The target is an archaeal HTH hxlR-type domain-containing protein.

Target sequence: MNCAEDKLTILEQKHALRLLSCLYTNGGSKRTYLYDAISKTTTAPMKRVNELIDLGLIEETVQEDAPFSKHVELTGEGRLVAEFIIEIEKILSKMP

Starting nanobody (the binder, numbered sequentially): QVQLQESGGGLVQAGGSLRLSCAASGTDVSKDDNGWYRQAPGKERELVAGIFDDGNTGYADSVKGRFTISRDNAKNTVYLQMNSLKPEDTAVYYCAVNESKYGSWYDEKTYWGQGTQVTVSS

Predicted structure:
């Protein structure tokens, strides 16, 4: 019997589920505001966001004119994954 | 509420230097995307230099190597160092801050200063 390893193990890493849940609940965000919401440090959440971008669950949008801005948000696939995470949270919140 | 106050503009001879300052209140510039824009008479406003919340910068081709954007987080201030100024740099310069906190992400809030005149004489 083999357990899943590759892509699921990214979701096992610190902050992964909370990052996806936060983006689903609150919408897209600048990286710095997102990091502050999740952790007192920036290294771990930054690494996780980059891994979730590489996995295709988060995307970064960059504008280099008016306005000069960038932000991260869930992809379509990221929203689907986050919906399952939200349902898990609902089940857990009901447990005695 | 976000307020931006530009300073440092003025009249300077070609080849000279100026440093523009944008003092911000009501937001933390270290967490925002910041930009300097300019508008010459009869032209559209254009980005001159920008700095993202993560510190990465971008410059218009016309100013690369001559202008440097920076910020001092302790003073909550964004700077534009302008060296080797040319008459074609003459414009009103605007500071802008793009702030996007939690919530309505796609309704990003961009705040603008009043502008400061830079005039470069030949």
């Amino acid at each position: 019997m083999n357990c899943a390893e590759d892509k699921l193990t990214i979701l096992e890493q610190k902050h992964a589920l909370r990052l996806l849940s936060c983006l689903y609940t609150n919408g897209g965000s600048k990286r710095t505001y997102l990091y502050d919401a999740i952790s007192k440090t920036t290294t771990a959440p930054m690494k996780r966001v980059n891994e979730l971008i590489d996995l295709g669950l988060i995307e970064e949008t960059v504008q280099e004119d008016a306005p000069f801005s960038k932000h991260v948000e869930l992809t379509g696939e990221g929203r689907l994954v986050a919906e399952f995470i939200i349902e898990i949270e609902k089940i857990l919140s009901k447990m005695p | 509420q976000v307020q931006l106050q530009e300073s440092g503009g003025g009249l300077v001879q070609a080849g000279g230097s100026l440093r523009l300052s944008c003092a911000a209140s009501g937001t933390d510039v270290s967490k925002d995307d910041n930009g300097w824009y300019r508008q010459a008479p009869g032209k559209e406003r254009e980005l001159v230099a920008g700095i993202f919340d993560d510190g990465n910068t971008g410059y218009a081709d016309s100013v690369k190597g001559r202008f440097t954007i920076s910020r001092d987080n302790a003073k909550n201030t964004v700077y534009l160092q302008m060296n080797s100024l040319k008459p074609e740099d003459t414009a009103v310069y605007y500071c802008a801050v793009n702030e996007s906190k939690y919530g309505s992400w796609y309704d990003e809030k961009t705040y603008w200063g009043q502008g400061t005149q830079v005039t470069v004489s030949s």

All structures and binding effects described here are computed predictions, and none has been measured.

## Round 1

S100T and G103R, both in CDR3, are predicted to weaken binding. Binder Ser100 rests against target Lys30, while Gly103 has no consistent partner. The variant cannot be placed reliably, so its contacts are unknown. Threonine's branching or the loss of glycine's flexibility could disturb the loop.

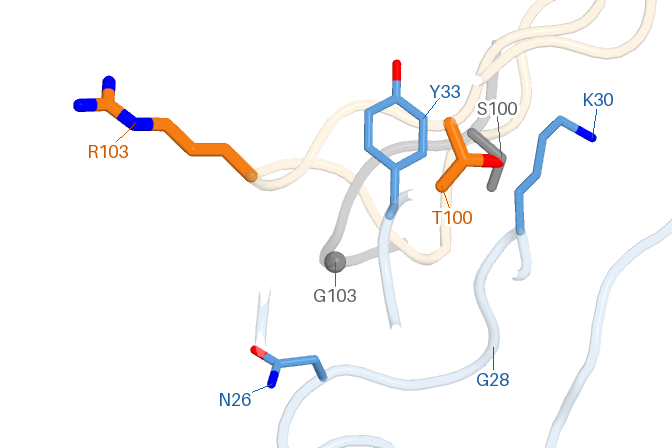
S100T and G103R near target Asn26, Gly28, Lys30 and Tyr33, with old side chains gray, new ones orange and target residues blue. The close-ups each come from a single predicted structure, whose polar contacts are dashed; the text goes by what most predictions agree on, which may be fewer bonds.

## Round 2

With K31M in CDR1, G50S in CDR2 and Y102T in CDR3, predicted affinity is much lower. Binder Lys31 lies against target Thr32 and Tyr33 and forms a salt bridge with Asp36, which neutral methionine cannot do. The other two positions are peripheral. The lost charge is a plausible cause, but the mutations are not separated and the variant's placement is uncertain.

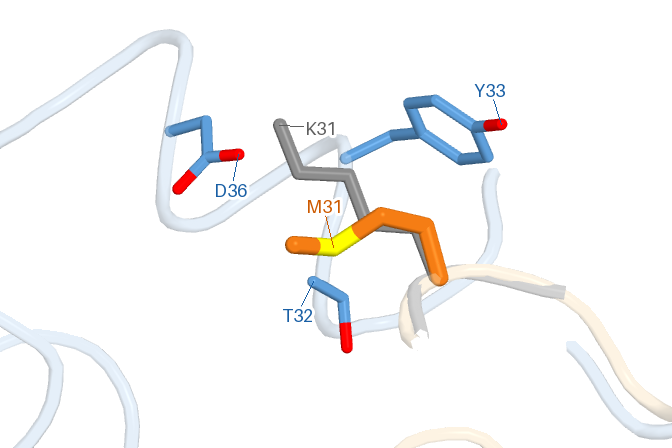
K31M overlaid on the earlier pose, with target Thr32, Tyr33 and Asp36.

## Round 3

D33W in CDR1 and D53Y in CDR2 are expected to reduce affinity sharply. Binder Asp33 pairs with target Lys30 and hydrogen-bonds to the Lys70 backbone. Binder Asp53 hydrogen-bonds to target Thr32 and the backbone of Arg31 and Thr32. No dependable pose emerges, and bulky aromatics probably suit these close polar contacts poorly.

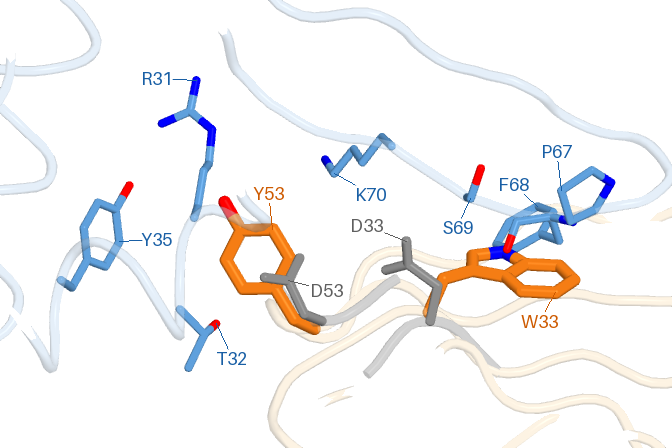
D33W and D53Y overlaid on the earlier pose, near target Arg31, Thr32 and Phe68 to Lys70.

## Round 4

The variant with S100Q and Y102F in CDR3 is predicted to bind more tightly and becomes the incumbent. Binder Gln100 extends serine's contact with target Lys30 to Ser29 and His71, and adds a main-chain hydrogen bond with Lys30. Where binder Tyr102 only grazes target Tyr33, Phe102 settles against Cys22, Asn26, Ser29, Leu34 and Ala37. Losing the hydroxyl may suit this partly nonpolar patch, although either mutation could account for the gain. Binder Trp105 loses its packing on target Gly28 and His71.

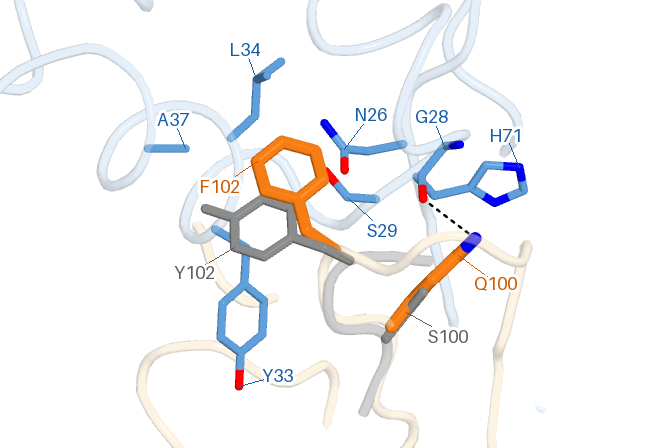
S100Q and Y102F among target Asn26, Ser29, Tyr33, Leu34, Ala37 and His71.

## Round 5

D32E in CDR1 and G58T in CDR2 are predicted to impair binding severely. Binder Asp32 only brushes target Tyr33, as Gly58 does Phe68, and the variant has no reliable pose. Such marginal contacts do not explain the loss.

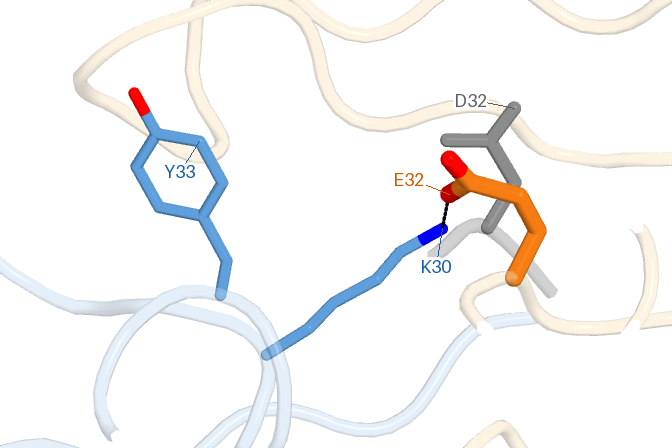
D32E beside target Lys30 and Tyr33.

## Round 6

Combining G50Y and F52H in CDR2 with N98Q in CDR3 is expected to reduce affinity greatly. Binder Tyr50 packs against target Phe68, which glycine hardly reaches. Binder His52 hydrogen-bonds to target Lys70 and the Phe68 backbone, but gives up phenylalanine's packing on Phe68 and Ser69. Binder Gln98 trades asparagine's hydrogen bond to target Lys30 for bonds to Gln63 and Ser69, and framework Tyr37 loses its bond to the Phe68 backbone. The new contacts apparently fail to replace the old.

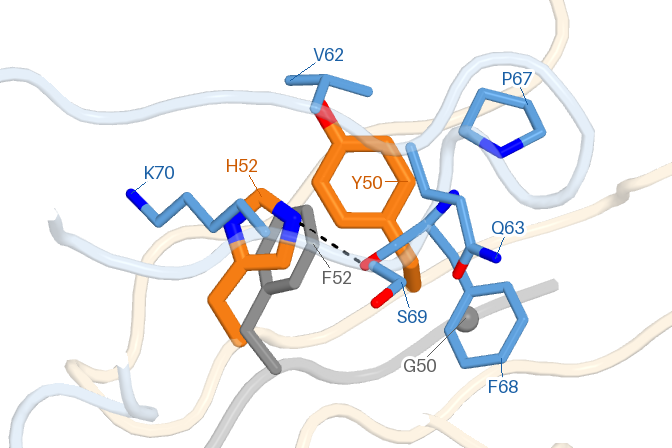
G50Y and F52H beside target Val62, Gln63 and Pro67 to Lys70.

## Round 7

Predicted affinity is lower with N34Y in CDR1 and N56W in CDR2. Like the asparagines they replace, binder Tyr34 and Trp56 only skim target Phe68 and Lys70, respectively. Binder Gln100 meanwhile loses its main-chain bond with target Lys30 and its contact with His71, so the added bulk may act indirectly.

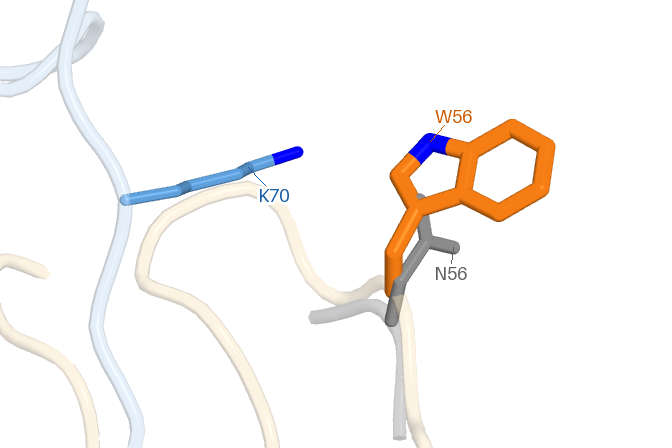
N56W beside target Lys70.

## Round 8

K31R in CDR1 is predicted to strengthen binding and is carried forward. Binder Arg31 keeps the salt bridge to target Asp36 and the packing on Tyr33, though not that on Thr32. Its flat guanidinium group may suit an adjacent carboxylate and aromatic ring better than lysine's amine does. Elsewhere, binder Leu47 gains contact with target Glu64, and binder Gln100 gains a hydrogen bond to target Ser29 while losing its main-chain pairing with Lys30.

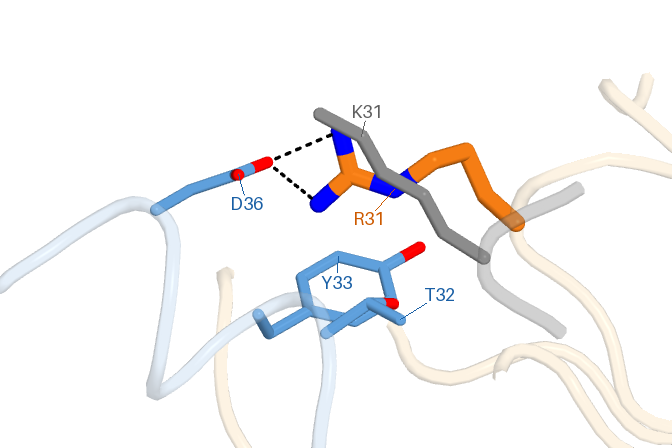
K31R with target Thr32, Tyr33 and Asp36.

## Round 9

With W105Y in CDR3, the nanobody is predicted to bind more weakly. In the current incumbent, Trp105 lies against target Gly28, Ser29 and His71, hydrogen-bonding to His71 and the Gly28 backbone. Binder Tyr105 keeps no stable contact, and binder Gln100 loses hydrogen bonds to target Ser29 and Lys30. The smaller ring seems unable to hold this particular loop arrangement.

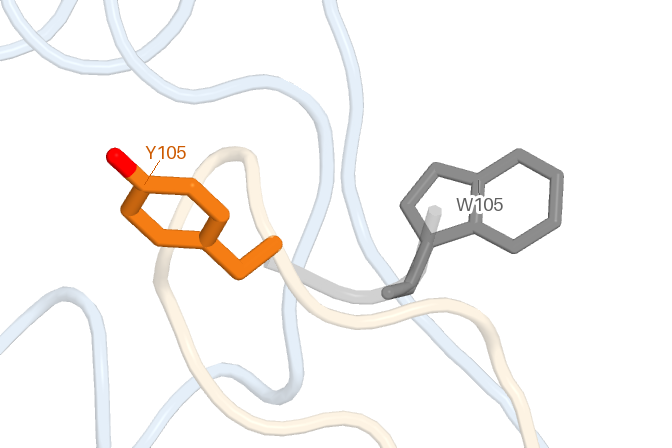
W105Y with the old binder overlaid on the new pose and no target residue close enough to draw.

## Round 10

Together, D32N in CDR1, F52Y in CDR2 and S104D in CDR3 are expected to enhance affinity, giving a new incumbent. Binder Asn32 packs against and hydrogen-bonds to target Tyr33, where aspartate has no steady contact. Binder Tyr52 loses contact with target Val62 but preserves the ring packing on Phe68, Ser69 and Lys70, and adds a hydrogen bond to the Gln63 backbone. Binder position 104 stays peripheral, near target Asn26. Binder Asp53 also gains a bond from its backbone to target Thr32. The added hydrogen bonds plausibly help, but no mutation can be credited individually.

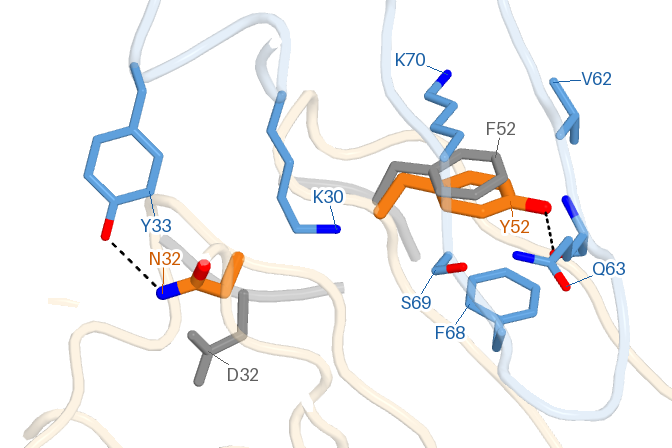
D32N and F52Y with target Lys30, Tyr33, Val62, Gln63 and Phe68 to Lys70.

## Round 11

F102A and W105Y in CDR3 leave predicted affinity essentially unchanged, and the incumbent stays. Binder Phe102 now packs only on target Tyr33, a contact alanine loses. Binder Trp105 now merely grazes target Asn26 and Gly27, while tyrosine rests on Gly27. Either the effects offset each other or neither ring matters much in this arrangement.

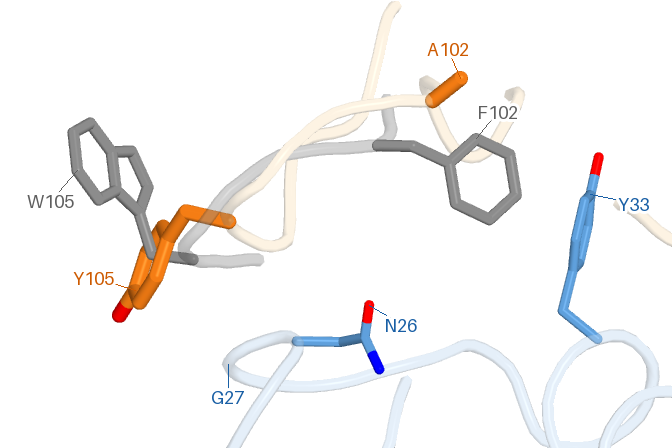
F102A and W105Y near target Asn26, Gly27 and Tyr33.

## Round 12

D107S in CDR3 is predicted to weaken binding substantially. Neither side chain contacts the target consistently. However, neighboring binder Glu108 loses its salt bridge to target Lys30, and binder Asp53 loses its backbone's bond to target Thr32. Binder Asp107 may therefore help organize the loop or supply favorable negative charge.

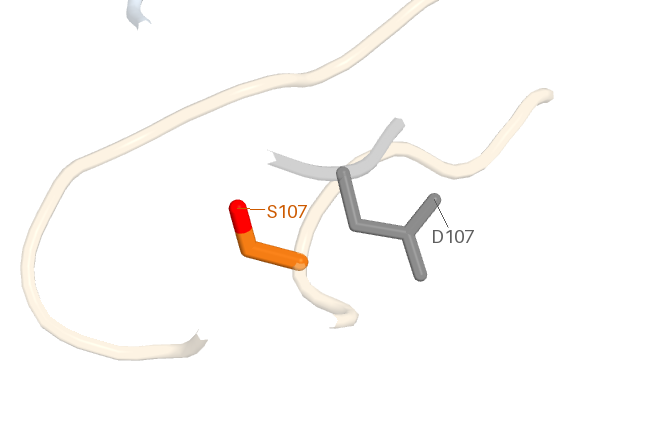
D107S, with no target residue close enough to draw.

## Round 13

N56T in CDR2, with W105Y and D107S in CDR3, gives much lower predicted affinity. Binder position 56 stays at the fringe of target Lys70, and position 107 stays free. Binder Tyr105 packs on target Gly27 and hydrogen-bonds to Arg79, but binder Gln100 shifts and loses its bond to target Ser29. Given round 12, D107S is the likeliest cause.

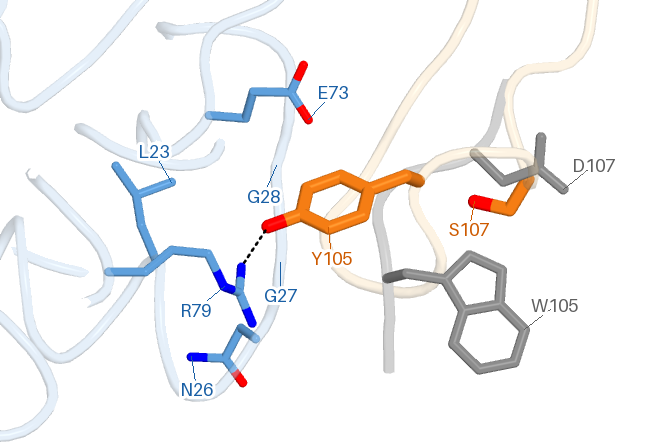
W105Y and D107S near target Asn26, Gly27, Gly28, Glu73 and Arg79.

## Round 14

I51L in CDR2, with Q100Y and Y106P in CDR3, is predicted to impair binding markedly. Binder position 51 remains marginal to target Phe68. Binder Tyr100 packs along target Gly28 to Lys30 and His71, but lacks glutamine's bond to Ser29. In the incumbent, Tyr106 covers target Gly28, Ser29 and His71 and hydrogen-bonds to Lys30 and the Asn26 backbone. Proline, with neither an aromatic ring nor a backbone NH, keeps none of this, which probably contributes.

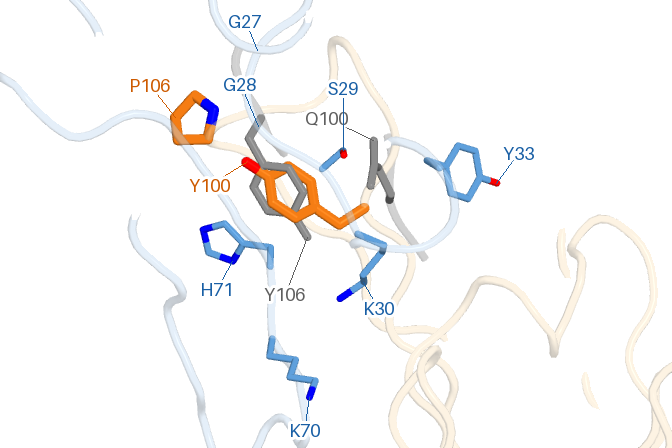
Q100Y and Y106P near target Gly27 to Lys30, Tyr33 and His71.

## Round 15

D33S alone, in CDR1, is expected to reduce affinity steeply. Serine cannot reproduce binder Asp33's salt bridge to target Lys30 and may be too short to reach the Lys70 backbone. The variant has no trustworthy pose. Together with round 3, this suggests that the site needs the carboxylate, and that smallness and polarity are not enough.

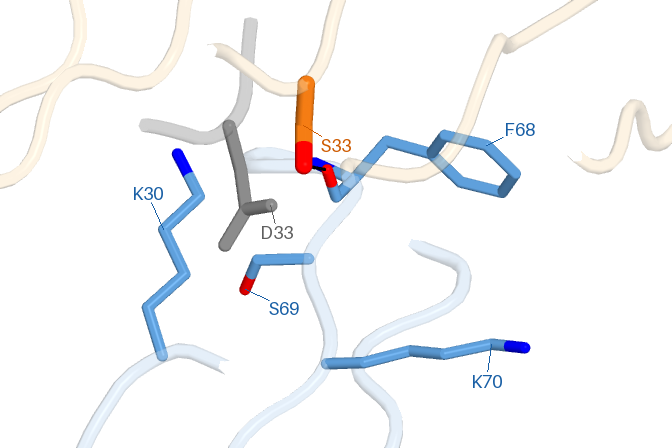
D33S with target Lys30, Phe68, Ser69 and Lys70.

## Round 16

With N56T in CDR2 and W105Y in CDR3, the nanobody is predicted to bind about as tightly as the incumbent, which is retained. Binder Thr56 gains a hydrogen bond to target Lys70, while Tyr105, like tryptophan, only skirts target Asn26 and Gly27. This variant differs from that of round 13 only in keeping binder Asp107, which ties the earlier loss to D107S.

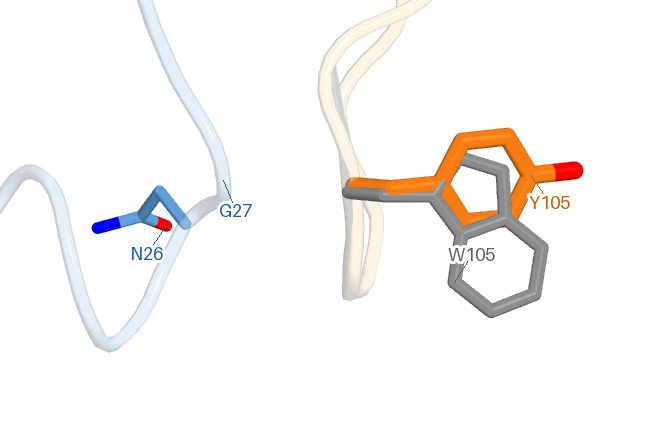
W105Y beside target Asn26 and Gly27.

## Round 17

Predicted affinity is far lower with N34M in CDR1, Y52S in CDR2 and Q100L in CDR3. Binder position 34 is peripheral, but Ser52 removes the ring lying on target Phe68 to Lys70, and Leu100 has no amide to bond with target Ser29. Either loss could matter, though the variant's pose is too uncertain to tell.

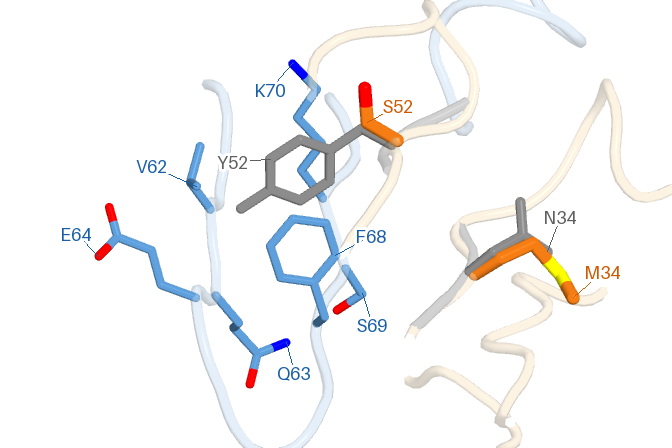
N34M and Y52S overlaid on the earlier pose, near target Val62 to Glu64 and Phe68 to Lys70.

## Round 18

The variant with N34L in CDR1, I51V in CDR2 and Y106L in CDR3 is predicted to bind much more weakly. Binder positions 34 and 51 still scarcely reach target Phe68. Binder Leu106 loses all of tyrosine's steady contacts, including those with target Lys30 and His71. The parallel with round 14 suggests that tyrosine matters here, although both variants also alter binder Ile51.

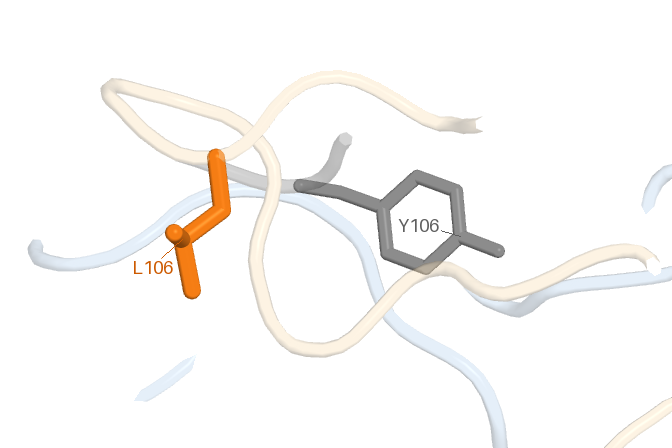
Y106L with the old binder overlaid on the new pose and no target residue close enough to draw.

## Round 19

W105Y and D107S in CDR3 are predicted to weaken binding greatly. Neither new side chain holds a target contact, and both old ones are already at or beyond the interface edge. Binder Gln100 again loses its bond to target Ser29, and binder Asp53 its backbone's bond to target Thr32. As in rounds 12 and 13, removing binder Asp107 appears to act indirectly.

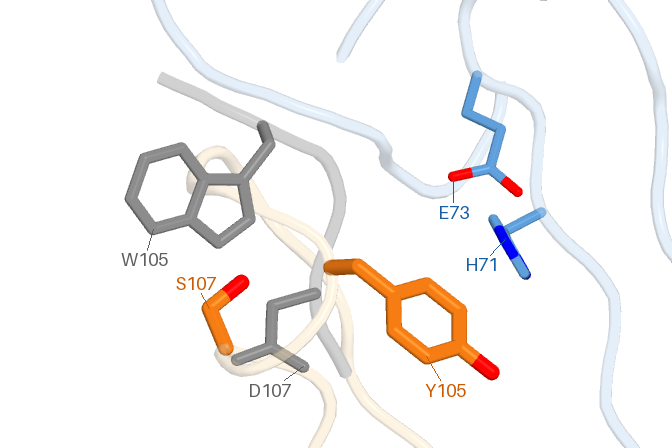
W105Y and D107S with the old binder overlaid on the new pose, near target His71 and Glu73.

## Final design and target preferences

The best design is the round 10 incumbent, carrying K31R, D32N, F52Y, S100Q, Y102F and S104D. It is predicted to bind far more tightly than the starting nanobody, and its modelled interface is moderately confident.

Final sequence: QVQLQESGGGLVQAGGSLRLSCAASGTDVSRNDNGWYRQAPGKERELVAGIYDDGNTGYADSVKGRFTISRDNAKNTVYLQMNSLKPEDTAVYYCAVNEQKFGDWYDEKTYWGQGTQVTVSS

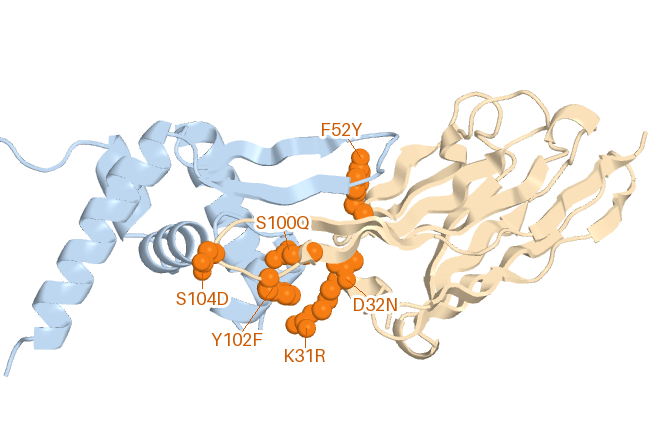
The final complex, with the target pale blue, the binder pale orange and side chains that differ from the start as orange spheres.

The predictions favor a binder that surrounds target Lys30 with acidic and polar groups: Asp33 and Glu108 for salt bridges, and Asn98, Gln100 and Tyr106 for hydrogen bonds. On the target helix, they favor binder Arg31 against Asp36, binder Asn32 against Tyr33 and binder Asp53 against Thr32. Target Phe68 to Lys70 suits a phenylalanine or tyrosine ring at binder position 52, with binder Asp54 pairing with Lys70 and framework Tyr37 and Leu47 meeting Phe68. Binder Tyr106 provides a further ring over target Gly28, Ser29 and His71.

Binder positions 56, 102 and 105 appear more tolerant in the final background. The predictions argue most clearly against replacing binder Asp33 or Asp107, even though the latter has no steady target contact. On the less direct evidence of combined mutations, they also disfavor neutralizing binder position 31, adding bulk at 53, or placing small or aliphatic residues at 52 or 106.